# A helical minibinder against a ParB-like nuclease domain

The site on this ParB-like nuclease domain-containing protein, from Rhodobacterales, posed a problem of mixed chemistry. Its helices exposed leucine, valine and alanine side chains among many charged ones, mostly acidic, and an adjoining loop carried more glutamate. Covering nonpolar surface is generally favorable, but taking water away from a charge has a cost, and here the two kinds of surface lay side by side.

Target sequence: MLEKHTVAISAIRVPLKRKKTLCEDKVHKLAESILEDGQTTPIQLRPDGDGYVLIEGLHRLEALRVLGEESVLAYFVRARLH

The starting design was a 66-residue minibinder that met the target with two helices: GIAREIRRAIRYLIRPALRLRRELAEVAENDGESEEGQEAMFRIRVLLRVVQDLIRKLREQLARMQ

Co-folded model of the target and the binder:
């Protein structure tokens, strides 16, 4: 099992291509789920310099931002091959 | 009950927060370097902070009721 880390959301970079795939209805649904049950699925990040790059969990990250969270639970993973 | 009303209030605020985040991104992309764009982004950030702070406070109140 991967270790969970608490990471400042401000330290996470989201590639522009990933941002264009954002679906607001999905973010809304996830925000409501987090409101009821808390964050239960960590996002996936890759360490990169002083910060992190988002690998997986775009909509969950955005939902946490909408709810005013400053940190997120994450797994650190290796970058995927193109 | 009171908890149900607080949850309803939070849910009512989610779409406005999403809209403000989208508008901020659009101004930053389209007009981010102009004085007018910078002023618009500042105003959007202020409103977004207010909405997010309210959501956070309501969530804290909700947690204390259990």
């Amino acid at each position: 099992m991967l270790e969970k880390h608490t990471v400042a959301i401000s330290a996470i970079r989201v590639p522009l291509k990933r941002k264009k795939t954002l679906c607001e209805d999905k973010v809304h649904k996830l925000a409501e789920s987090i409101l009821e049950d808390g964050q239960t699925t960590p996002i996936q990040l890759r360490p990169d310099g002083d910060g992190y790059v988002l690998i997986e969990g775009l909509h969950r990250l955005e939902a946490l931002r909408v709810l005013g969270e400053e940190s997120v639970l994450a797994y650190f993973v290796r970058a995927r091959l193109h | 009950g009171i908890a149900r009303e607080i949850r309803r209030a939070i849910r009512y605020l989610i779409r406005p927060a999403l809209r403000l985040r989208r508008e901020l991104a659009e101004v930053a992309e389209n007009d981010g370097e102009s004085e007018e764009g910078q002023e618009a982004m500042f105003r959007i950030r202020v409103l977004l902070r207010v909405v997010q702070d309210l959501i956070r406070k309501l969530r804290e109140q909700l947690a204390r009721m259990q």

All structures and binding outcomes described here were computed predictions, not measurements. Each step made one or more substitutions in the reference, meaning the best design up to that point, and was judged against it.

## Helix 1 and helix 2 against the target's leucines

Step 1 changed I to A at position 10, in the binder's first helix, and the predicted binding outlook was positive. I10 had rested against the target's L35, and A10 still reached it with only a methyl group, while the binder's I14 gained contact with the target's E32. The smaller side chain may have let the helix settle more comfortably, and alanine also favors helical backbone. This design became the reference.

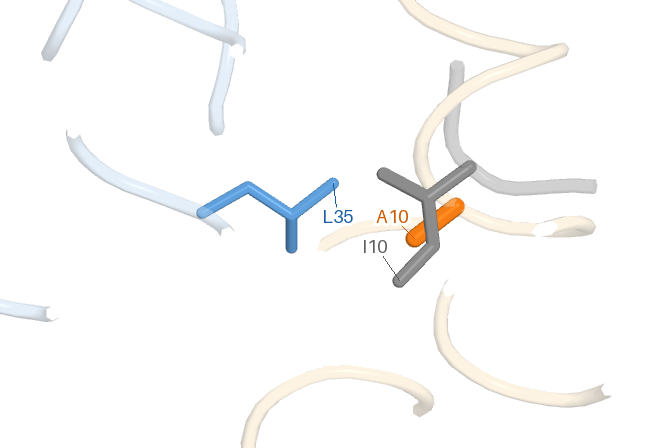
I to A at position 10 beside the target's L35, with the old side chain in gray, the new one in orange and the target in blue. Each close-up shows one of several predicted models, with close polar atoms joined by dashes; a bond that most other predictions lack is treated as absent in the text.

Step 2 combined A to E at position 28 with I to M at position 55, and the modelled outcome for engagement of the target was an improvement. Position 28, in helix 1, had no stable partner before or after. In helix 2, M55 lay against the target's L67 as isoleucine had. Elsewhere, the binder's R11 lost its packing with the target's E32, and the binder's I14 drew away from the target's L67. These contacts did not explain the gain, and neither substitution was tested alone. Both were carried forward.

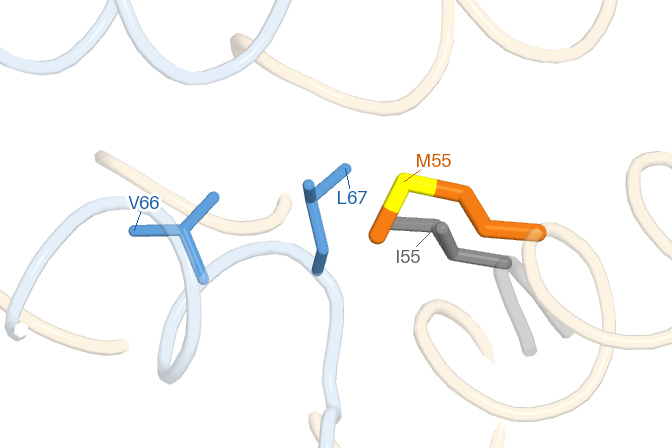
I to M at position 55, with the target's V66 and L67.

## The arginines facing the target's E62 and E69

Step 3 changed R to M at position 21, and the computed change in binding was essentially nil. R21 had formed a salt bridge with the target's E62, but it also sat close to the like charge of the target's R65. Methionine kept the packing against the target's E62, R65 and V66 while shedding both the attraction and the repulsion, which may have roughly cancelled. The reference kept its arginine.

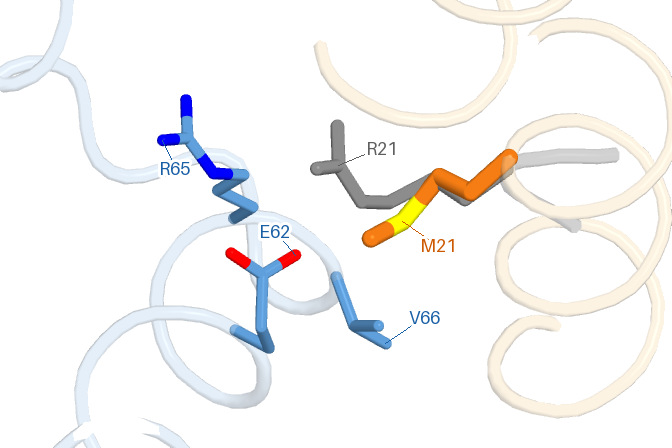
R to M at position 21, with the target's E62, R65 and V66.

Step 4 changed R to M at position 59, and the expected effect on binding was negative. This helix 2 residue gave up its salt bridge to E69 in the target's loop and leaned on the target's L35 instead. Other contacts shifted too, and the bridge from the binder's R7 to the target's E36 was lost. The new nonpolar contact apparently did not repay the missing charge pairs, and the substitution was dropped.

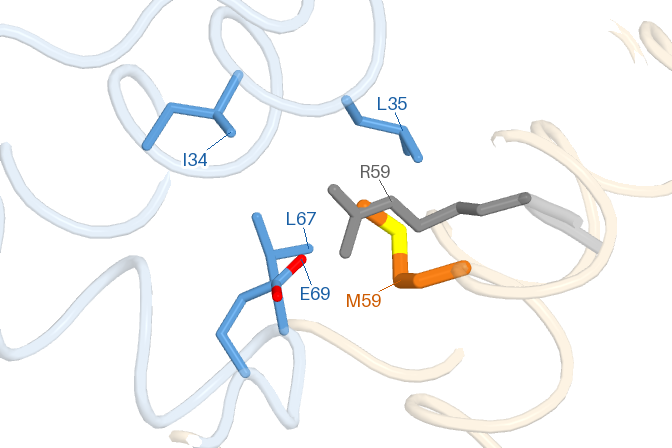
R to M at position 59, with the target's I34, L35, L67 and E69.

## The central face of helix 1 and its flanks

Step 5 changed I to E at position 14, and the predicted outcome for engagement was a large loss. I14 had sat in the middle of the interface, against the target's H28, A31 and E32. Glutamate found no lasting partner, and the binder took up a different pose. A carboxylate was probably too costly to bury over an alanine and beside another acid. The reference stood.

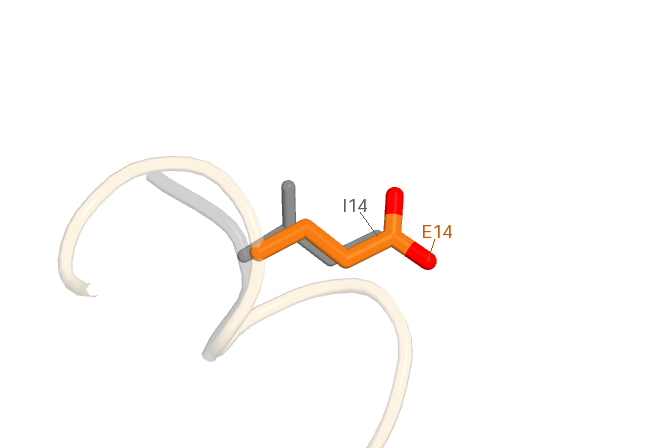
I to E at position 14, with the old binder laid onto the new pose and no target residue near enough to draw.

Step 6 changed A to V at position 9, I to M at position 14 and R to M at position 21, and computed binding increased. Position 9 stayed clear of the target. M14 kept the contacts with the target's H28, A31 and E32 and extended to L35 and V66, while M21 again covered the target's E62, R65 and V66. New salt bridges joined the binder's E28 to the target's K19 and the binder's R56 to the target's E70, and the binder's R59 gained a hydrogen bond to the backbone of the target's L67.

The longer reach of M14 was a plausible cause, especially as M21 alone had been neutral, but no variant isolated it. All three substitutions entered the reference.

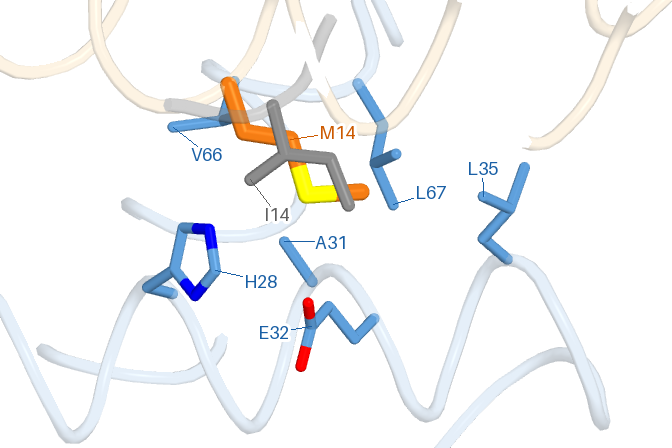
I to M at position 14, with the target's H28, A31, E32, L35, V66 and L67.

Step 7 paired R to N at position 7 with L to Y at position 18, and the predicted outlook was strongly negative. R7 had bridged to the target's E36, and L18 had nestled among the target's V27, H28 and V66. The variant could not be placed reliably, so its contacts could not be read. Asparagine lacks arginine's charge and reach, and tyrosine may have been too bulky for the leucine's space. Neither was kept.

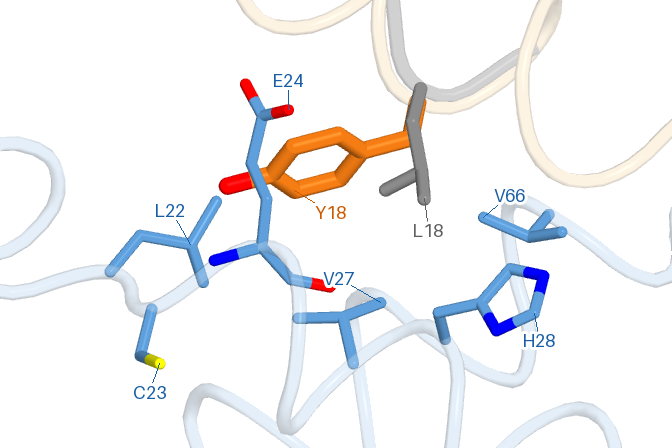
L to Y at position 18, laid onto the earlier design's pose, with target residues including E24, V27, H28 and V66.

Step 8 changed R to K at position 7 and M to P at position 21, and modelled engagement suffered a large loss. No dependable binding arrangement emerged. Lysine preserved the positive charge that had faced the target's E36, whereas proline removed the methionine lying across the target's E62, R65 and V66. Proline also lacks the amide hydrogen that a helix needs, which made it the likelier culprit, though the effects were not separated. The reference was unchanged.

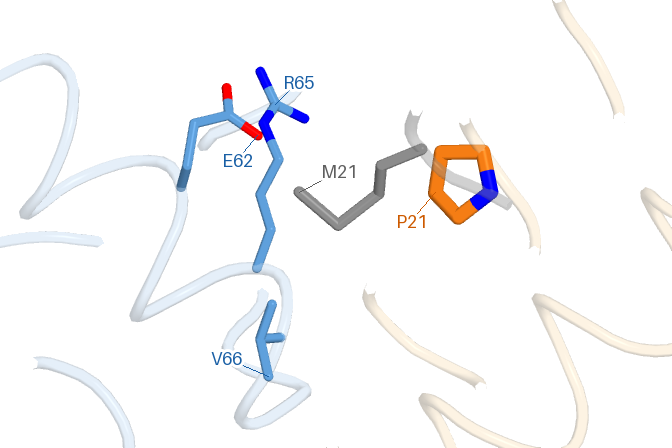
M to P at position 21, with the target's E62, R65 and V66.

Step 9 changed L to K at position 18 and R to M at position 59, and computed binding decreased sharply. The binder moved to another pose, in which neither new residue held on to the target. Lysine would have brought a charge against the target's V27 and V66, and methionine could not replace the salt bridge to the target's E69, so both may have contributed. The pair was discarded.

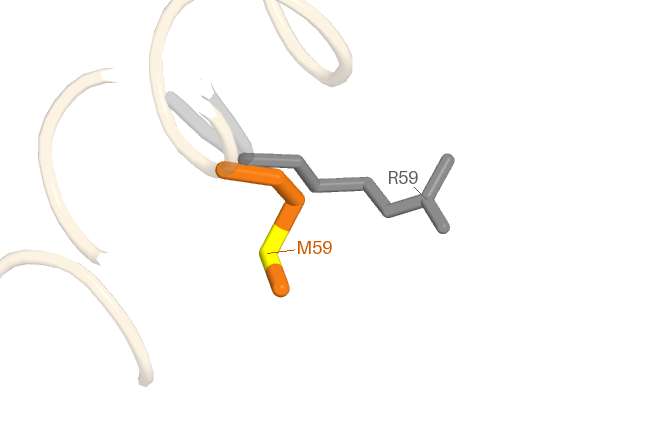
R to M at position 59, with the old binder laid onto the new pose and no target residue within drawing distance.

Step 10 changed M to P at position 14 and R to G at position 15, and the expected outlook for binding was very poor. M14 had spanned the central patch, and R15 had paired with the target's D25 while resting on its H28. The variant had no trustworthy pose. Besides removing those side chains, adjacent proline and glycine probably destabilized the helix where it crossed the site. Neither was carried forward.

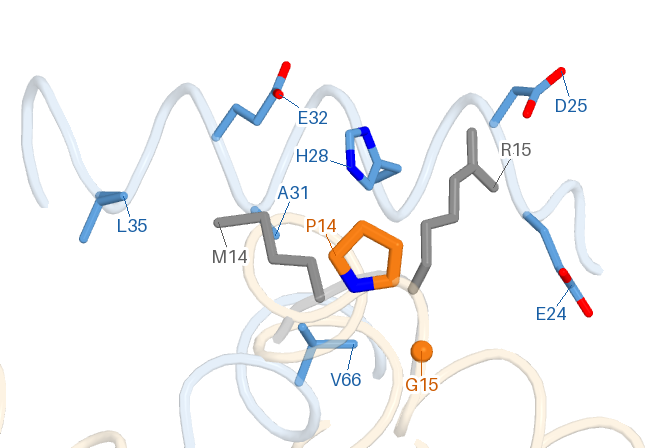
M to P at position 14 and R to G at position 15, laid onto the earlier design's pose, with target residues including D25, H28, A31, E32, L35 and V66.

## The edge around the target's L35 and E36

Step 11 changed R to M at position 7, M to R at position 21 and R to Y at position 59, and the predicted result for engagement was a large loss. M7 lay against the target's L35 and E36 without a salt bridge. Y59 touched the target's L35 but lost the hold on its L67 and E69. R21 again sat between attraction to the target's E62 and repulsion from its R65. The center loosened as well: the binder's A10 left the target's L35, and the binder's M14 and A17 left the target's V66. Losing the outer charge pairs may have unseated the helix, and the reference stayed as it was.

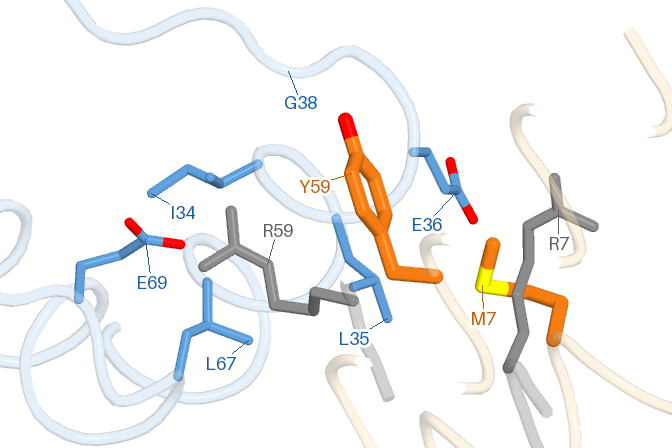
R to Y at position 59 and R to M at position 7, with target residues including L35, E36, L67 and E69.

Step 12 changed R to Y at position 7 alone, and computed binding fell steeply. Tyrosine packed against the target's L35 and E36 and hydrogen-bonded to that glutamate, but the salt bridge was gone and the binder's A10 lost touch with the target's L35. A neutral hydrogen bond seemed a poor replacement for the charge pair, and the ring may have crowded the nearby packing. R7 was retained.

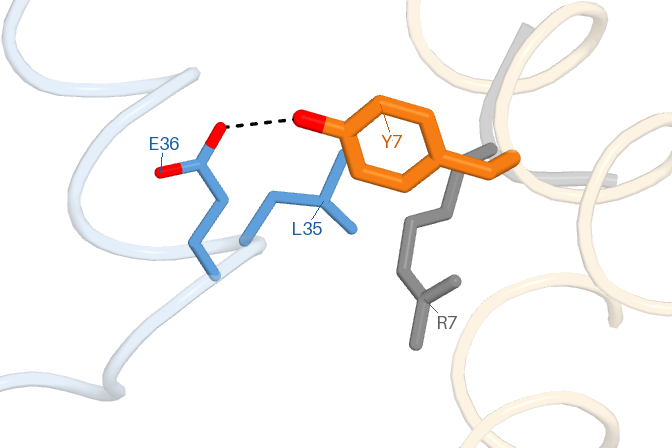
R to Y at position 7, with the target's L35 and E36.

## The target's V66 patch and the adjoining loop

Step 13 changed A to W at position 17, and the modelled outlook was strongly negative. The alanine's methyl group had sat against the target's V66, and with tryptophan there the binder could not be positioned with any certainty. The simplest reading was that the helices approached too closely to admit an indole ring. Alanine stayed.

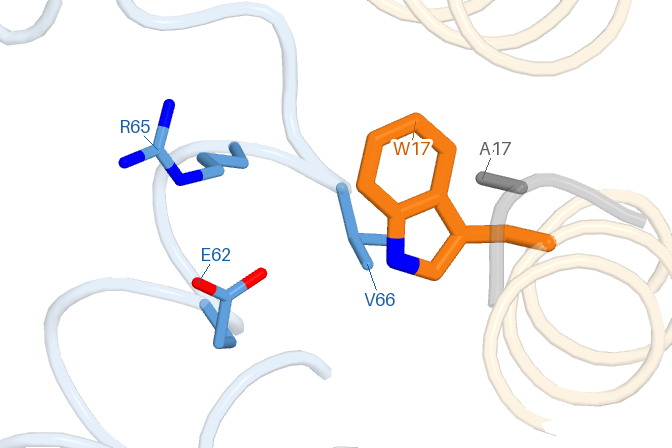
A to W at position 17, with the target's E62, R65 and V66.

Step 14 changed R to P at position 7, A to S at position 10 and R to Q at position 56, and the expected outcome for engagement was a heavy loss. No reliable complex was obtained. The substitutions removed the charges facing the target's E36 and E70, put a hydroxyl where a methyl had met the target's L35, and placed proline in helix 1. Any of these could have mattered, and none was kept.

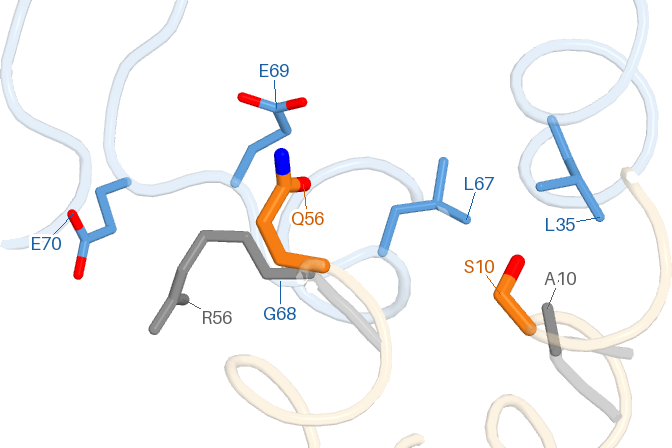
R to Q at position 56 and A to S at position 10, laid onto the earlier design's pose, with the target's L35, L67, G68, E69 and E70.

Step 15 changed L to N at position 18, and predicted binding decreased greatly. This substitution alone left the binder without a well-defined pose. Asparagine is close to leucine in size, so polarity was the probable cause: its amide would have given up water to face the target's V27 and V66, whose side chains offer no hydrogen bonds. The reference kept L18.

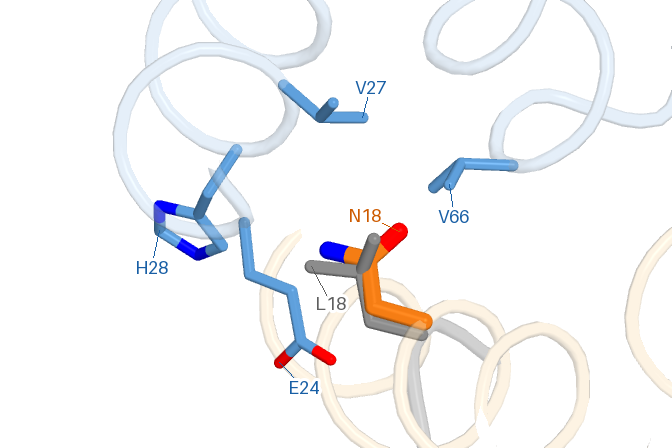
L to N at position 18, laid onto the earlier design's pose, with the target's E24, V27, H28 and V66.

Step 16 changed E to A at position 28, M to I at position 55 and R to M at position 59, and the computed outlook was markedly negative. In the reference, E28 had paired with the target's K19, M55 had covered the target's L67, and R59 had held the target's L35, L67 and E69. The pose changed, and none of the replacements kept a stable contact. Undoing step 2 while repeating step 4 plausibly compounded the costs, and the variant was set aside.

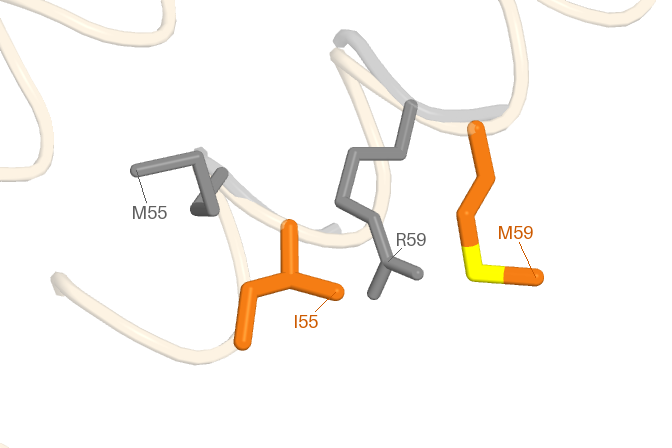
R to M at position 59 and M to I at position 55, with the old binder laid onto the new pose and no target residue close enough to show.

Step 17 changed R to F at position 56 and R to H at position 59, and the modelled outcome for engagement was a large loss. These arginines had bridged to the target's E70 and E69 and hydrogen-bonded to its backbone at G68 and L67, respectively. Without them the binder's placement was uncertain. Phenylalanine and a mostly neutral histidine presumably could not reproduce that grip on an acidic loop, and both arginines stayed.

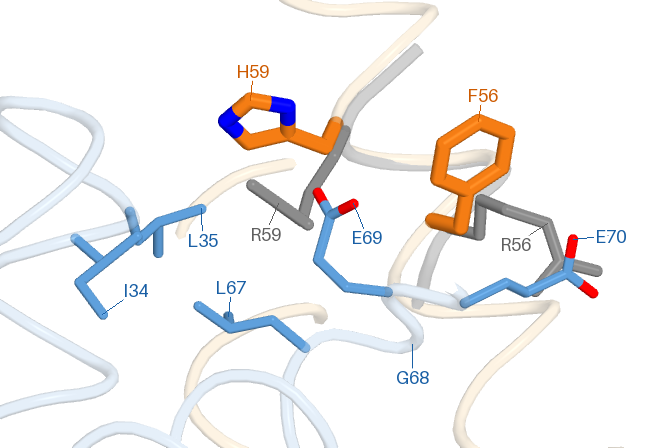
R to H at position 59 and R to F at position 56, laid onto the earlier design's pose, with target residues including L67, G68, E69 and E70.

Step 18 changed L to K at position 18, E to P at position 28 and Q to D at position 52, and predicted binding dropped sharply. The binder adopted a different pose, with none of the new residues steadily engaged. Lysine again replaced a nonpolar contact, and proline removed the partner of the target's K19 while threatening the helix. Q52 had hydrogen-bonded to the backbone of the target's R65 and rested on its G68, a role that the shorter, charged aspartate was unlikely to fill. The effects could not be separated, and the reference stood.

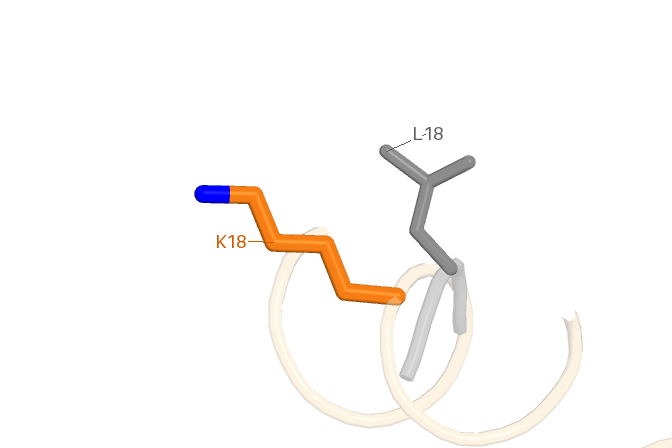
L to K at position 18, with the old binder laid onto the new pose and no target residue near enough to draw.

## The whole interface

The best design overall came from step 6. It differed from the start by V9, A10, M14, M21, E28 and M55, and it was predicted to bind far better, with a confidently modelled interface.

Final sequence: GIAREIRRVARYLMRPALRLMRELAEVEENDGESEEGQEAMFRIRVLLRVVQDLMRKLREQLARMQ

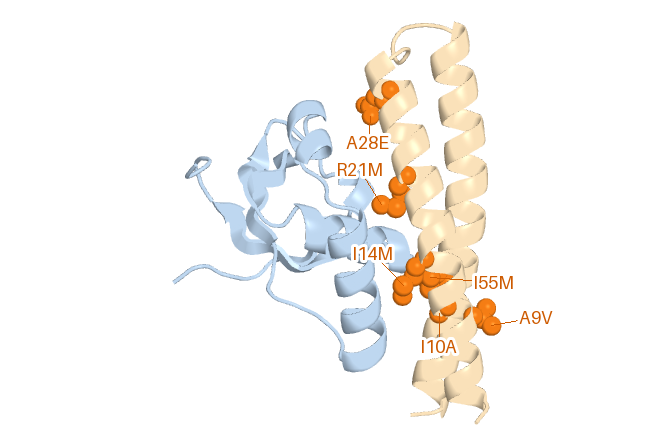
The whole final complex, with the target in pale blue, the binder in pale orange and the side chains that differ from the start as orange spheres.

The predictions favored a closely fitted nonpolar stripe along the binder's first helix: alanine at positions 10 and 17, methionine at 14 and leucine at 18, together covering the target's V27, H28, A31, L35 and V66. The binder's M55 extended that cover to the target's L67. Position 21 accepted either methionine or arginine, and position 9 made no steady contact.

Around the stripe, the predictions favored complementary charges. The binder's arginines at 7, 11, 15 and 22 met the target's E36, D25 and E24, while those at 56 and 59, alongside the binder's Q52, held the acidic loop and nearby backbone. Single substitutions supported this directly at positions 7 and 59. The binder's E28 and E29 paired with the target's K19 and K20, though their separate worth was untested.

The changes to avoid, by these predictions, were polar or charged residues at 14 and 18, a bulky ring at 17, and the exchange of arginine at 7 or 59 for uncharged packing. Every variant with proline in helix 1 also fared much worse, although proline always came with other substitutions.